Substitutions in a nanobody directed at a bacterial nucleotidyl transferase domain protein

The target was a bacterial polymerase nucleotidyl transferase domain-containing protein.

Target sequence: MKITKDKNLKIFIDQLRKHFGRNLKKIILFGSRARGDYTDDSDYDFILIFDEVTPQIKNKLDGLCLEMLLEHEMVISDFALTEEDLERKRYEPFIMNAKREGVLL

Starting nanobody (VHH), numbered sequentially rather than by an antibody scheme: QVQLAETGGGLVQPGGARTLSCAASESDLSSYFVGWYRQAPGKPRELVAEIFIVGGLFYGDSLKGRFTISRDNAANTVNLQMNNLAPEDTALYYCNALRYVDGERQEYWGQGTQVTVSS

Predicted starting complex, target first:
């Protein structure tokens, strides 16, 4: 399914931008949803790049992810990182996978 | 179309409290993300608080825990309790109701209610 026709992905992206604004710099989808080899049960895997990652940001993000699960049955697996985190973790498998297959939203 | 009406604005002294209420006449607000926004003169509109459809909450960073958003489903309202008000809270406060139909925004705004905190 094309990303632009995914109703739940549209909702999640819209809510992310609304609630985090300028602090959220990048939204990167990776994994099966980015590759196109997903099933209906597949998670949505995200790397979310923020200026800073605070407990308050993580709490807000957890609340949004719970809303998406309960209202839309959308299972989200997210990594909230800064640019510094991204560089520090550059050899971790999930980062390497995201660089290879990631879709910038 | 959904029509939203804000009430509860007015003049308040520093340190005071206000409850704003957003009511809808033609739709059940429980089916919407409902948010309170504010716009001070010369500033962009900002999200103050939002209550999600399943009850999740979001608060703007500048509020320092002074505001509380809640639903009253029996009255079909969403309320913003504002405590310890300061001059920087002076703004036009708007209610917003948002839902998604096939992933597309369906969004409605009230006309706003003015809150003025004397300096």
């Amino acid at each position: 399914m094309k990303i632009t026709k995914d109703k739940n992905l549209k909702i999640f992206i819209d809510q992310l931008r609304k609630h985090f604004g300028r602090n959220l710099k990048k939204i990167i989808l990776f994994g099966s949803r980015a590759r196109g080899d997903y099933t209906d049960d597949s998670d949505y895997d995200f790397i979310l790049i923020f200026d800073e990652v605070t407990p308050q940001i993580k709490n807000k993000l957890d609340g949004l992810c719970l809303e998406m699960l309960l209202e839309h049955e959308m299972v989200i697996s997210d990594f909230a990182l800064t640019e510094e985190d991204l560089e520090r973790k550059r050899y971790e498998p999930f980062i390497m996978n995201a660089k290879r297959e990631g879709v910038l939203l | 179309q959904v029509q939203l009406a804000e009430t509860g604005g007015g003049l308040v002294q520093p340190g005071g409290a206000r409850t704003l209420s957003c009511a809808a006449s033609e739709s059940d607000l429980s089916s919407y993300f409902v948010g309170w926004y504010r716009q001070a003169p010369g500033k962009p509109r900002e999200l103050v608080a939002e209550i999600f459809i399943v009850g999740g909450l979001f608060y703007g960073d500048s509020l320092k825990g002074r505001f509380t958003i809640s639903r009253d489903n029996a009255a079909n309202t969403v309320n913003l309790q504002m405590n310890n008000l300061a001059p920087e809270d002076t703004a036009l406060y708007y209610c917003n109701a948002l839902r998604y139909v096939d992933g597309e925004r369906q969004e409605y705004w009230g006309q706003g209610t003015q809150v003025t905190v004397s300096s």

All structures and binding outcomes described here were predicted by computation, and none came from an assay.

Trial 1. The paired CDR2 substitutions F58L and Y59L greatly decreased predicted affinity. In the starting design, F58 had packed against target H19 and K60, and Y59 had made a backbone hydrogen bond to K60. The variant could not be placed reliably on the target. Loss of the ring at position 58 was a plausible cause, although the two substitutions were not separated. The starting sequence remained the working design.

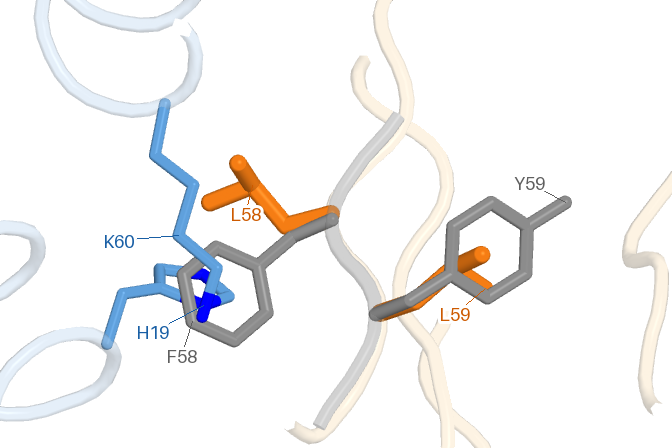
F58L and Y59L near target H19 and K60, with old side chains in gray, new ones in orange and target residues in blue. In every panel, a dashed line is a polar contact in that particular model; the discussion ignores those that don't recur across predictions.

Trial 2. R105L, in CDR3, was computed to be strongly unfavorable. The arginine had packed against target D14 and formed a salt bridge with it, while lying close to the like charge of target K18. With leucine, no dependable binding mode emerged, suggesting that the pairing with D14 was worth more than any relief from repulsion.

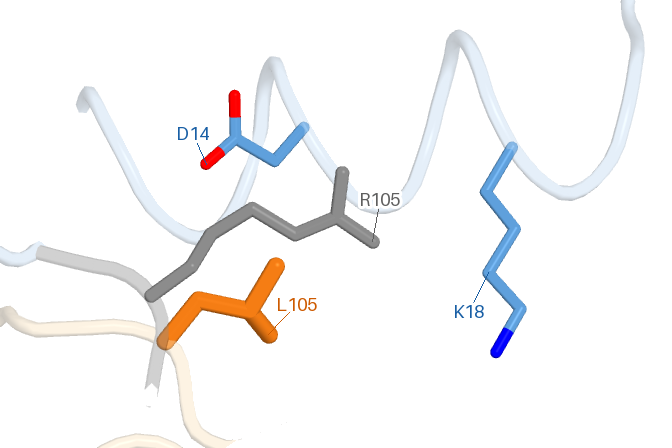
R105L beside target D14 and K18.

Trial 3. The CDR3 variant G103S underperformed the working design in silico. Glycine had only grazed target K7, K10 and I11, yet the placement of the serine variant was uncertain. Such marginal contacts did not explain the result; the loop may have needed a backbone conformation that glycine adopts more easily.

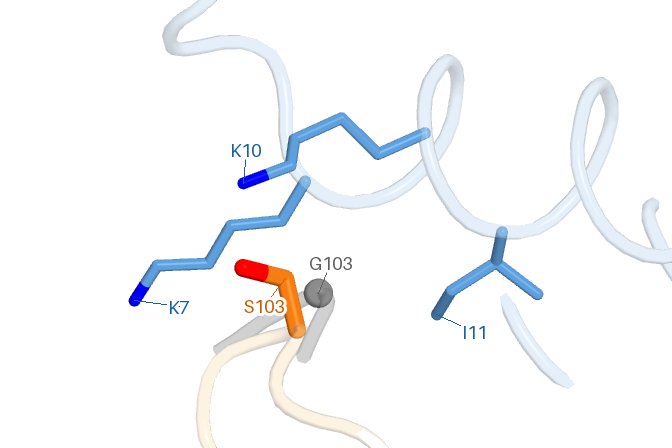
G103S with target K7, K10 and I11.

Trial 4. With D102M in CDR3, predicted affinity decreased sharply. The aspartate had rested against target K7 in a salt bridge, and the methionine variant had no well-defined position on the target. Methionine can pack along a lysine but cannot balance its charge, so the lost ion pair was the likely cost.

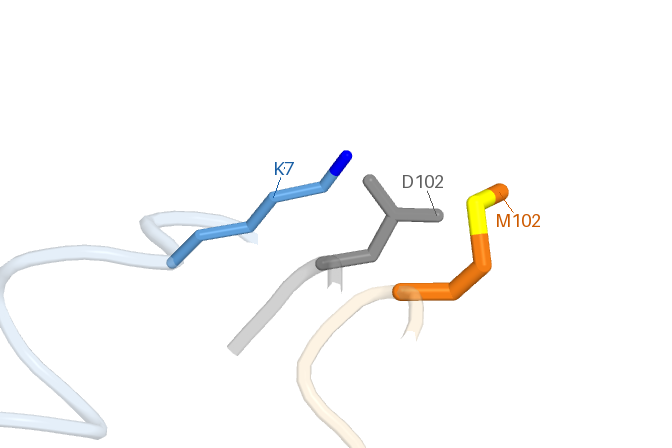
D102M next to target K7.

Trial 5. The paired CDR2 substitutions L57K and F58Y increased predicted affinity. Position 57 made no persistent target contact as either residue. The ring at position 58, formerly against target H19 and K60, now lay against N59 and K60, a polar setting that may have suited its new hydroxyl. Elsewhere, binder E50 exchanged its salt bridge with target K18 for one with K60 and stopped packing against H19, while binder D61 lost its bridge to K60. Target K18 gained a hydrogen bond from framework Y37 and packing from CDR3 L98. This rearrangement could have accounted for the gain, but neither substitution could be credited alone. Both entered the working design.

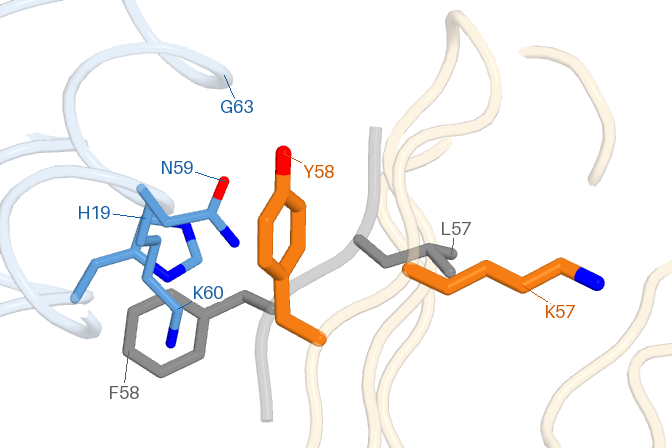
F58Y and L57K with target H19, N59, K60 and G63.

Trial 6. Y58R, in CDR2, underperformed by a wide margin in silico. Tyrosine had lain against target N59 and K60, whereas arginine yielded no reliable complex. It removed the aromatic ring and would have brought a positive charge near K60, either of which could have been costly.

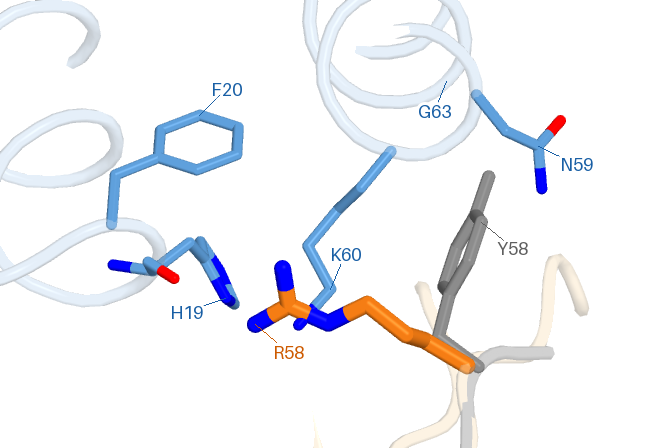
Y58R, superimposed on the earlier design's pose, with target H19, F20, N59, K60 and G63.

Trial 7. Introducing F52W and I53V together in CDR2 produced a large decrease in predicted affinity. F52 had been nestled among target H19, G63, L64 and E67, and I53 had made a backbone hydrogen bond to E67. The variant's binding mode was unresolved. Valine could in principle have kept a backbone bond, which cast suspicion on the bulkier tryptophan, but the trial did not isolate it.

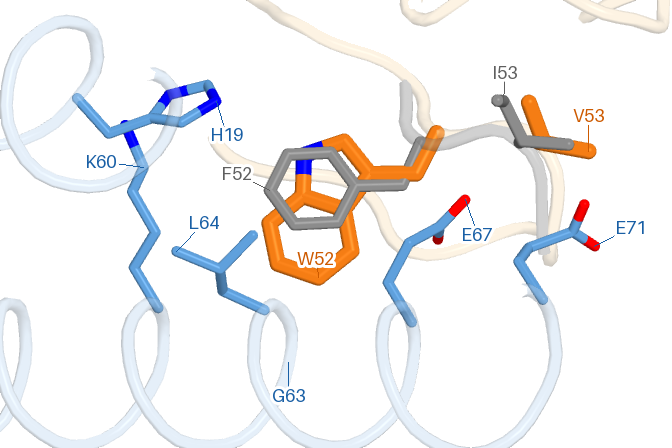
F52W and I53V, overlaid on the earlier design's pose, with target H19, G63, L64, E67 and E71.

Trial 8. The CDR3 combination of Y100I and D102Y was computed to be highly unfavorable. Y100 had covered target I11, D14 and Q15 and hydrogen-bonded to D14, while D102 had paired with target K7. No trustworthy complex was obtained. Isoleucine lacked the ring and hydroxyl, and tyrosine the negative charge, so either substitution might have loosened the loop's modelled hold.

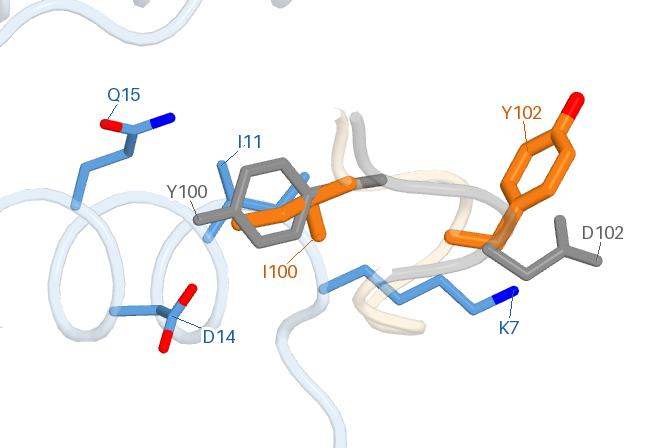
Y100I and D102Y, placed on the earlier design's pose, with target K7, I11, D14 and Q15.

Trial 9. When F52Y was combined with V54R in CDR2, predicted affinity decreased steeply. F52 had contacted target H19, G63, L64 and E67, and V54 had packed against target E67, L70 and E71, with a backbone hydrogen bond to E67. The variant could not be positioned with confidence. Both substitutions put larger, more polar groups at packing sites, and any attraction between the arginine and the nearby glutamates apparently did not compensate.

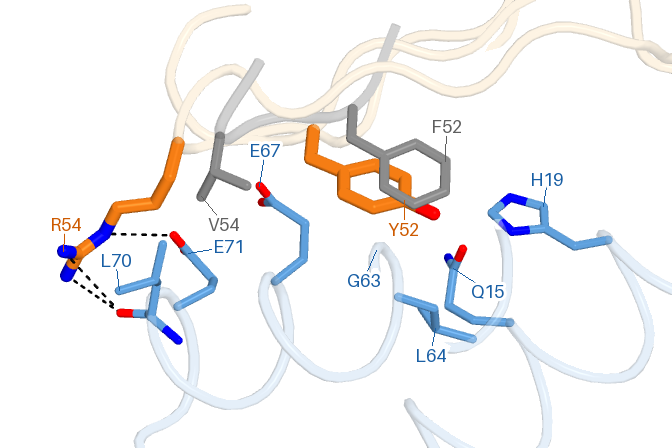
F52Y and V54R with target H19, G63, L64, E67, L70 and E71.

Trial 10. F52Y alone also greatly underperformed the working design in silico. The phenylalanine's contacts with target H19, G63, L64 and E67 gave way to an uncertain placement. One added hydroxyl was therefore enough for a large predicted loss without V54R, perhaps because it found neither room nor a hydrogen-bonding partner.

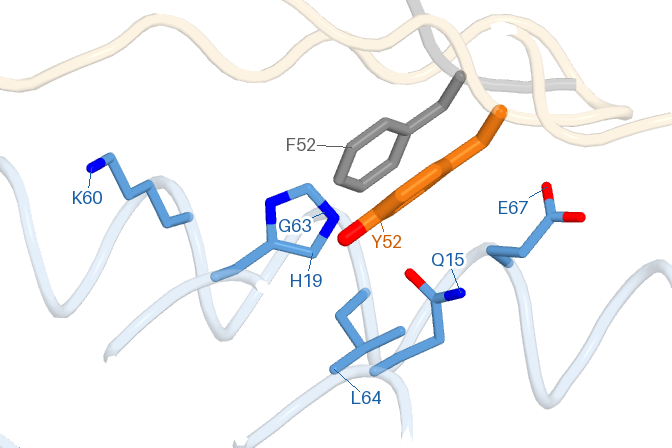
F52Y among target Q15, H19, K60, G63, L64 and E67.

Trial 11. F52I, at the same CDR2 position, was computed to be very unfavorable. No credible arrangement replaced the ring's packing against target H19, G63, L64 and E67. Because isoleucine is also nonpolar, hydrophobicity alone seemed insufficient, and the flat shape and reach of the phenyl ring probably mattered.

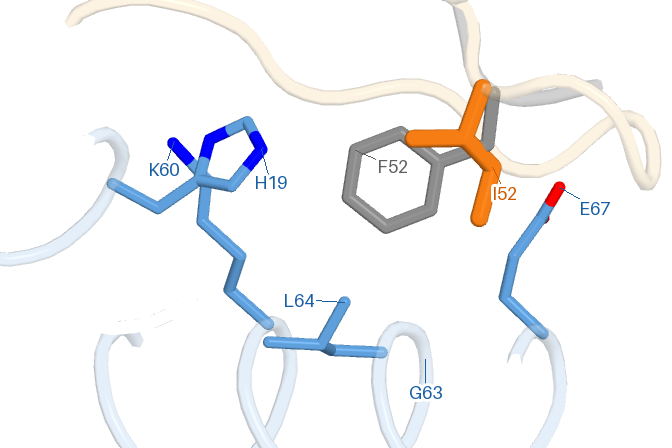
F52I, superimposed on the earlier design's pose, with target H19, K60, G63, L64 and E67.

Trial 12. The CDR1 variant F33L outperformed the working design in silico. Phenylalanine had packed against target Q15 and E67, whereas leucine met target K18, already contacted by binder Y37 and L98. The smaller side chain may have fitted better along the lysine's hydrocarbon stem. The gain came despite the loss of a salt bridge between binder E104 and target K10, and F33L was carried forward.

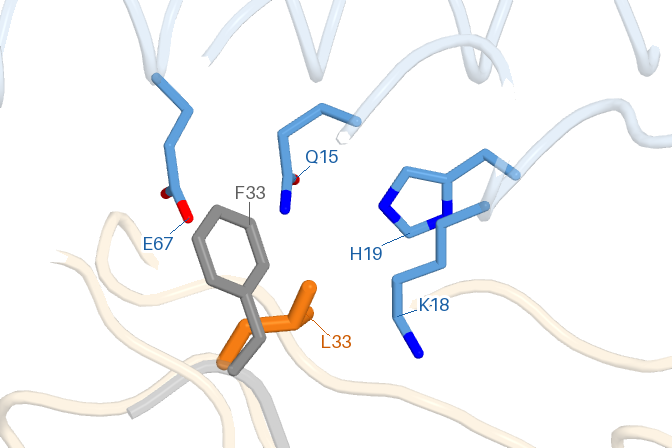
F33L with target Q15, K18, H19 and E67.

Trial 13. Together, V54F and Y58Q in CDR2 decreased predicted affinity substantially. V54 had sat against target L66, E67 and L70, with its backbone bonded to E67, and Y58 had rested on target N59 and K60. The variant had no dependable orientation. Crowding at position 54 and loss of the ring at position 58 were both possible explanations.

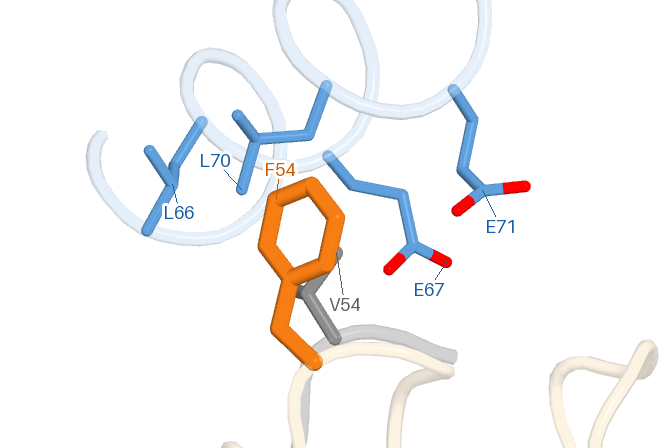
V54F, overlaid on the earlier design's pose, with target L66, E67, L70 and E71.

Trial 14. The single CDR2 substitution Y58H was computed to be strongly unfavorable. Tyrosine's packing against target N59 and K60 had no reliably modelled counterpart in the variant. Histidine is aromatic but smaller and more polar, which suggested that this site preferred the broader six-membered ring shared by phenylalanine and tyrosine.

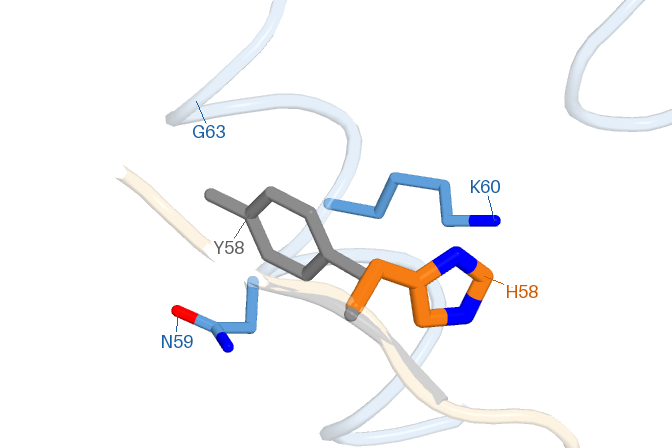
Y58H, placed on the earlier design's pose, with target N59, K60 and G63.

Trial 15. With G56L in CDR2, predicted affinity increased. Glycine had made no lasting contact with the target, while leucine packed against target G63. A glycine in a helix leaves a shallow patch of exposed backbone, and the leucine plausibly covered it, adding buried surface beside the site occupied by binder F52. G56L joined F33L, L57K and F58Y in the working design.

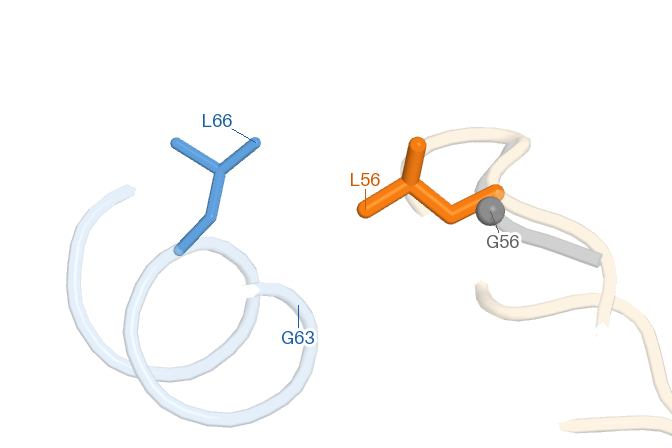
G56L near target G63 and L66.

Trial 16. The CDR2 variant F52Q underperformed severely in silico. F52 had still occupied its site among target H19, G63, L64 and E67, and glutamine left the complex poorly defined. A flexible, polar amide was presumably a poor replacement for a rigid, nonpolar ring.

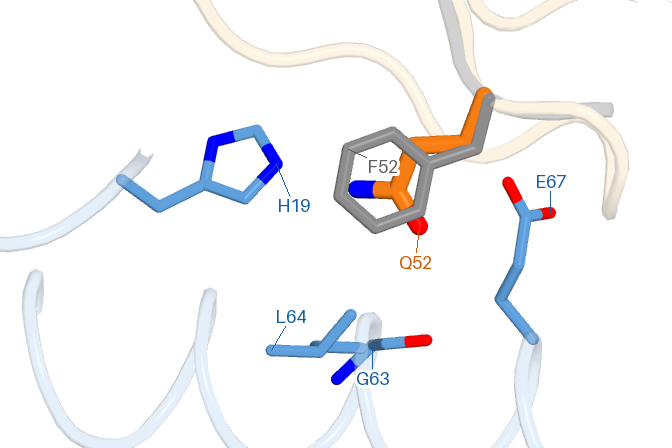
F52Q, superimposed on the earlier design's pose, with target H19, G63, L64 and E67.

Trial 17. F52Y, now made in a design containing L33 and L56, again caused a large decrease in predicted affinity. As in trial 10, phenylalanine had packed against target H19, G63, L64 and E67, and the tyrosine variant could not be placed securely. The apparent intolerance of a hydroxyl thus persisted through the intervening substitutions.

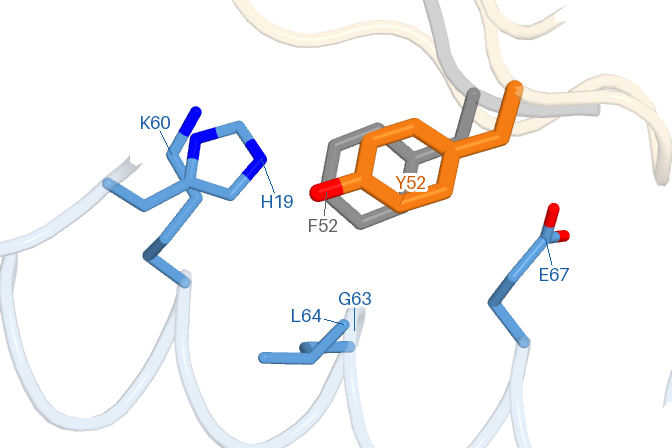
F52Y with target H19, K60, G63, L64 and E67.

Trial 18. I53L, in CDR2, was computed to be unfavorable. Leucine kept both the backbone hydrogen bond to target E67 and the packing against target E67 and E71, so the contacts offered no explanation. The β-branched isoleucine may have supported the local backbone conformation better.

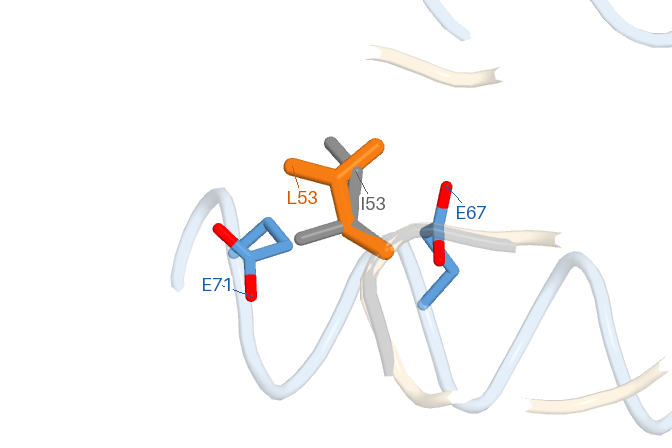
I53L beside target E67 and E71.

Trial 19. A variant combining L33I in CDR1 with R105K in CDR3 greatly underperformed the working design in silico. L33 had packed against target K18, but isoleucine only brushed target Q15 and E67. Lysine kept the salt bridge to target D14 without the arginine's packing. Binder Y37 also lost its hydrogen bond to K18, and binder E50 switched its salt bridge from target K60 back to K18, partly reversing the rearrangement of trial 5. Two conservative substitutions thus appeared to disturb a wider network, although their separate shares were unknown. Neither was retained.

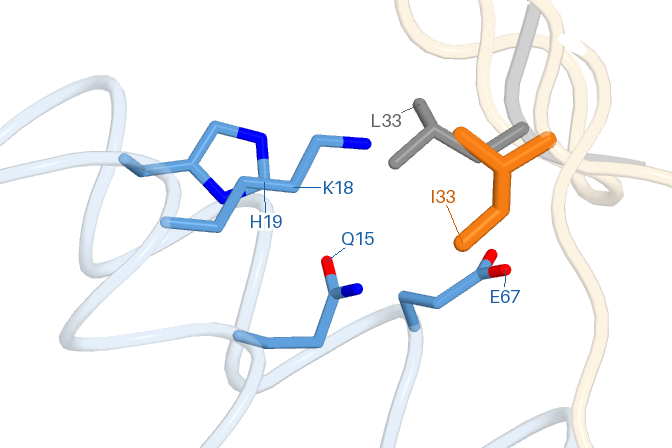
L33I with target Q15, K18, H19 and E67.

The best design overall carried F33L, G56L, L57K and F58Y. It far outperformed the starting nanobody in silico, and its interface was predicted with confidence.

Final sequence: QVQLAETGGGLVQPGGARTLSCAASESDLSSYLVGWYRQAPGKPRELVAEIFIVGLKYYGDSLKGRFTISRDNAANTVNLQMNNLAPEDTALYYCNALRYVDGERQEYWGQGTQVTVSS

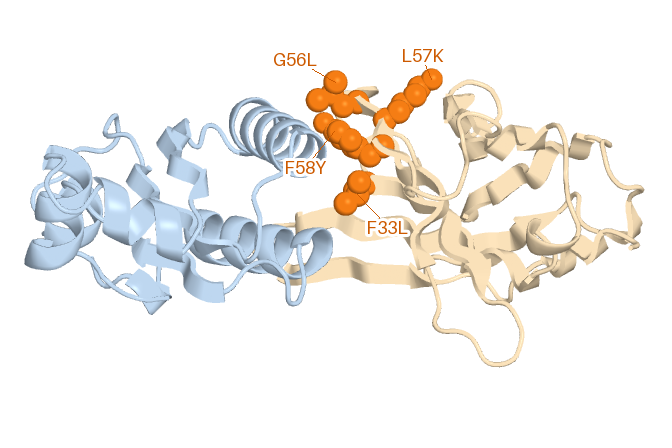
The whole final complex, with the target in pale blue, the binder in pale orange and side chains that differ from the start as orange spheres.

On this helical target surface, the predictions favored a binder that combined closely fitted packing from CDR2 with polar and charged contacts from CDR3. The clearest preference was for phenylalanine at binder position 52, against target H19, G63, L64 and E67. Beside it, I53 and V54 supplied backbone hydrogen bonds to target E67 and compact nonpolar packing. Leucine at position 56 covered target G63, and a six-membered aromatic ring suited position 58, best as tyrosine accompanied by K57. Around target K18, the favored arrangement used packing from binder L33 and L98 and a hydrogen bond from Y37, leaving binder E50 to engage target H19 and K60.

In CDR3, the predictions favored keeping Y100 against target I11, D14 and Q15, an acidic residue at position 102 for target K7, glycine at 103, and arginine at 105 for target D14. They argued against replacing those charges with nonpolar side chains, and against tyrosine, isoleucine or glutamine at position 52, leucine at 53, and arginine or histidine at 58. Bulkier residues at 54, isoleucine at 33 or 100, and lysine at 105 also looked best avoided, though less certainly, because each was tried only alongside another substitution.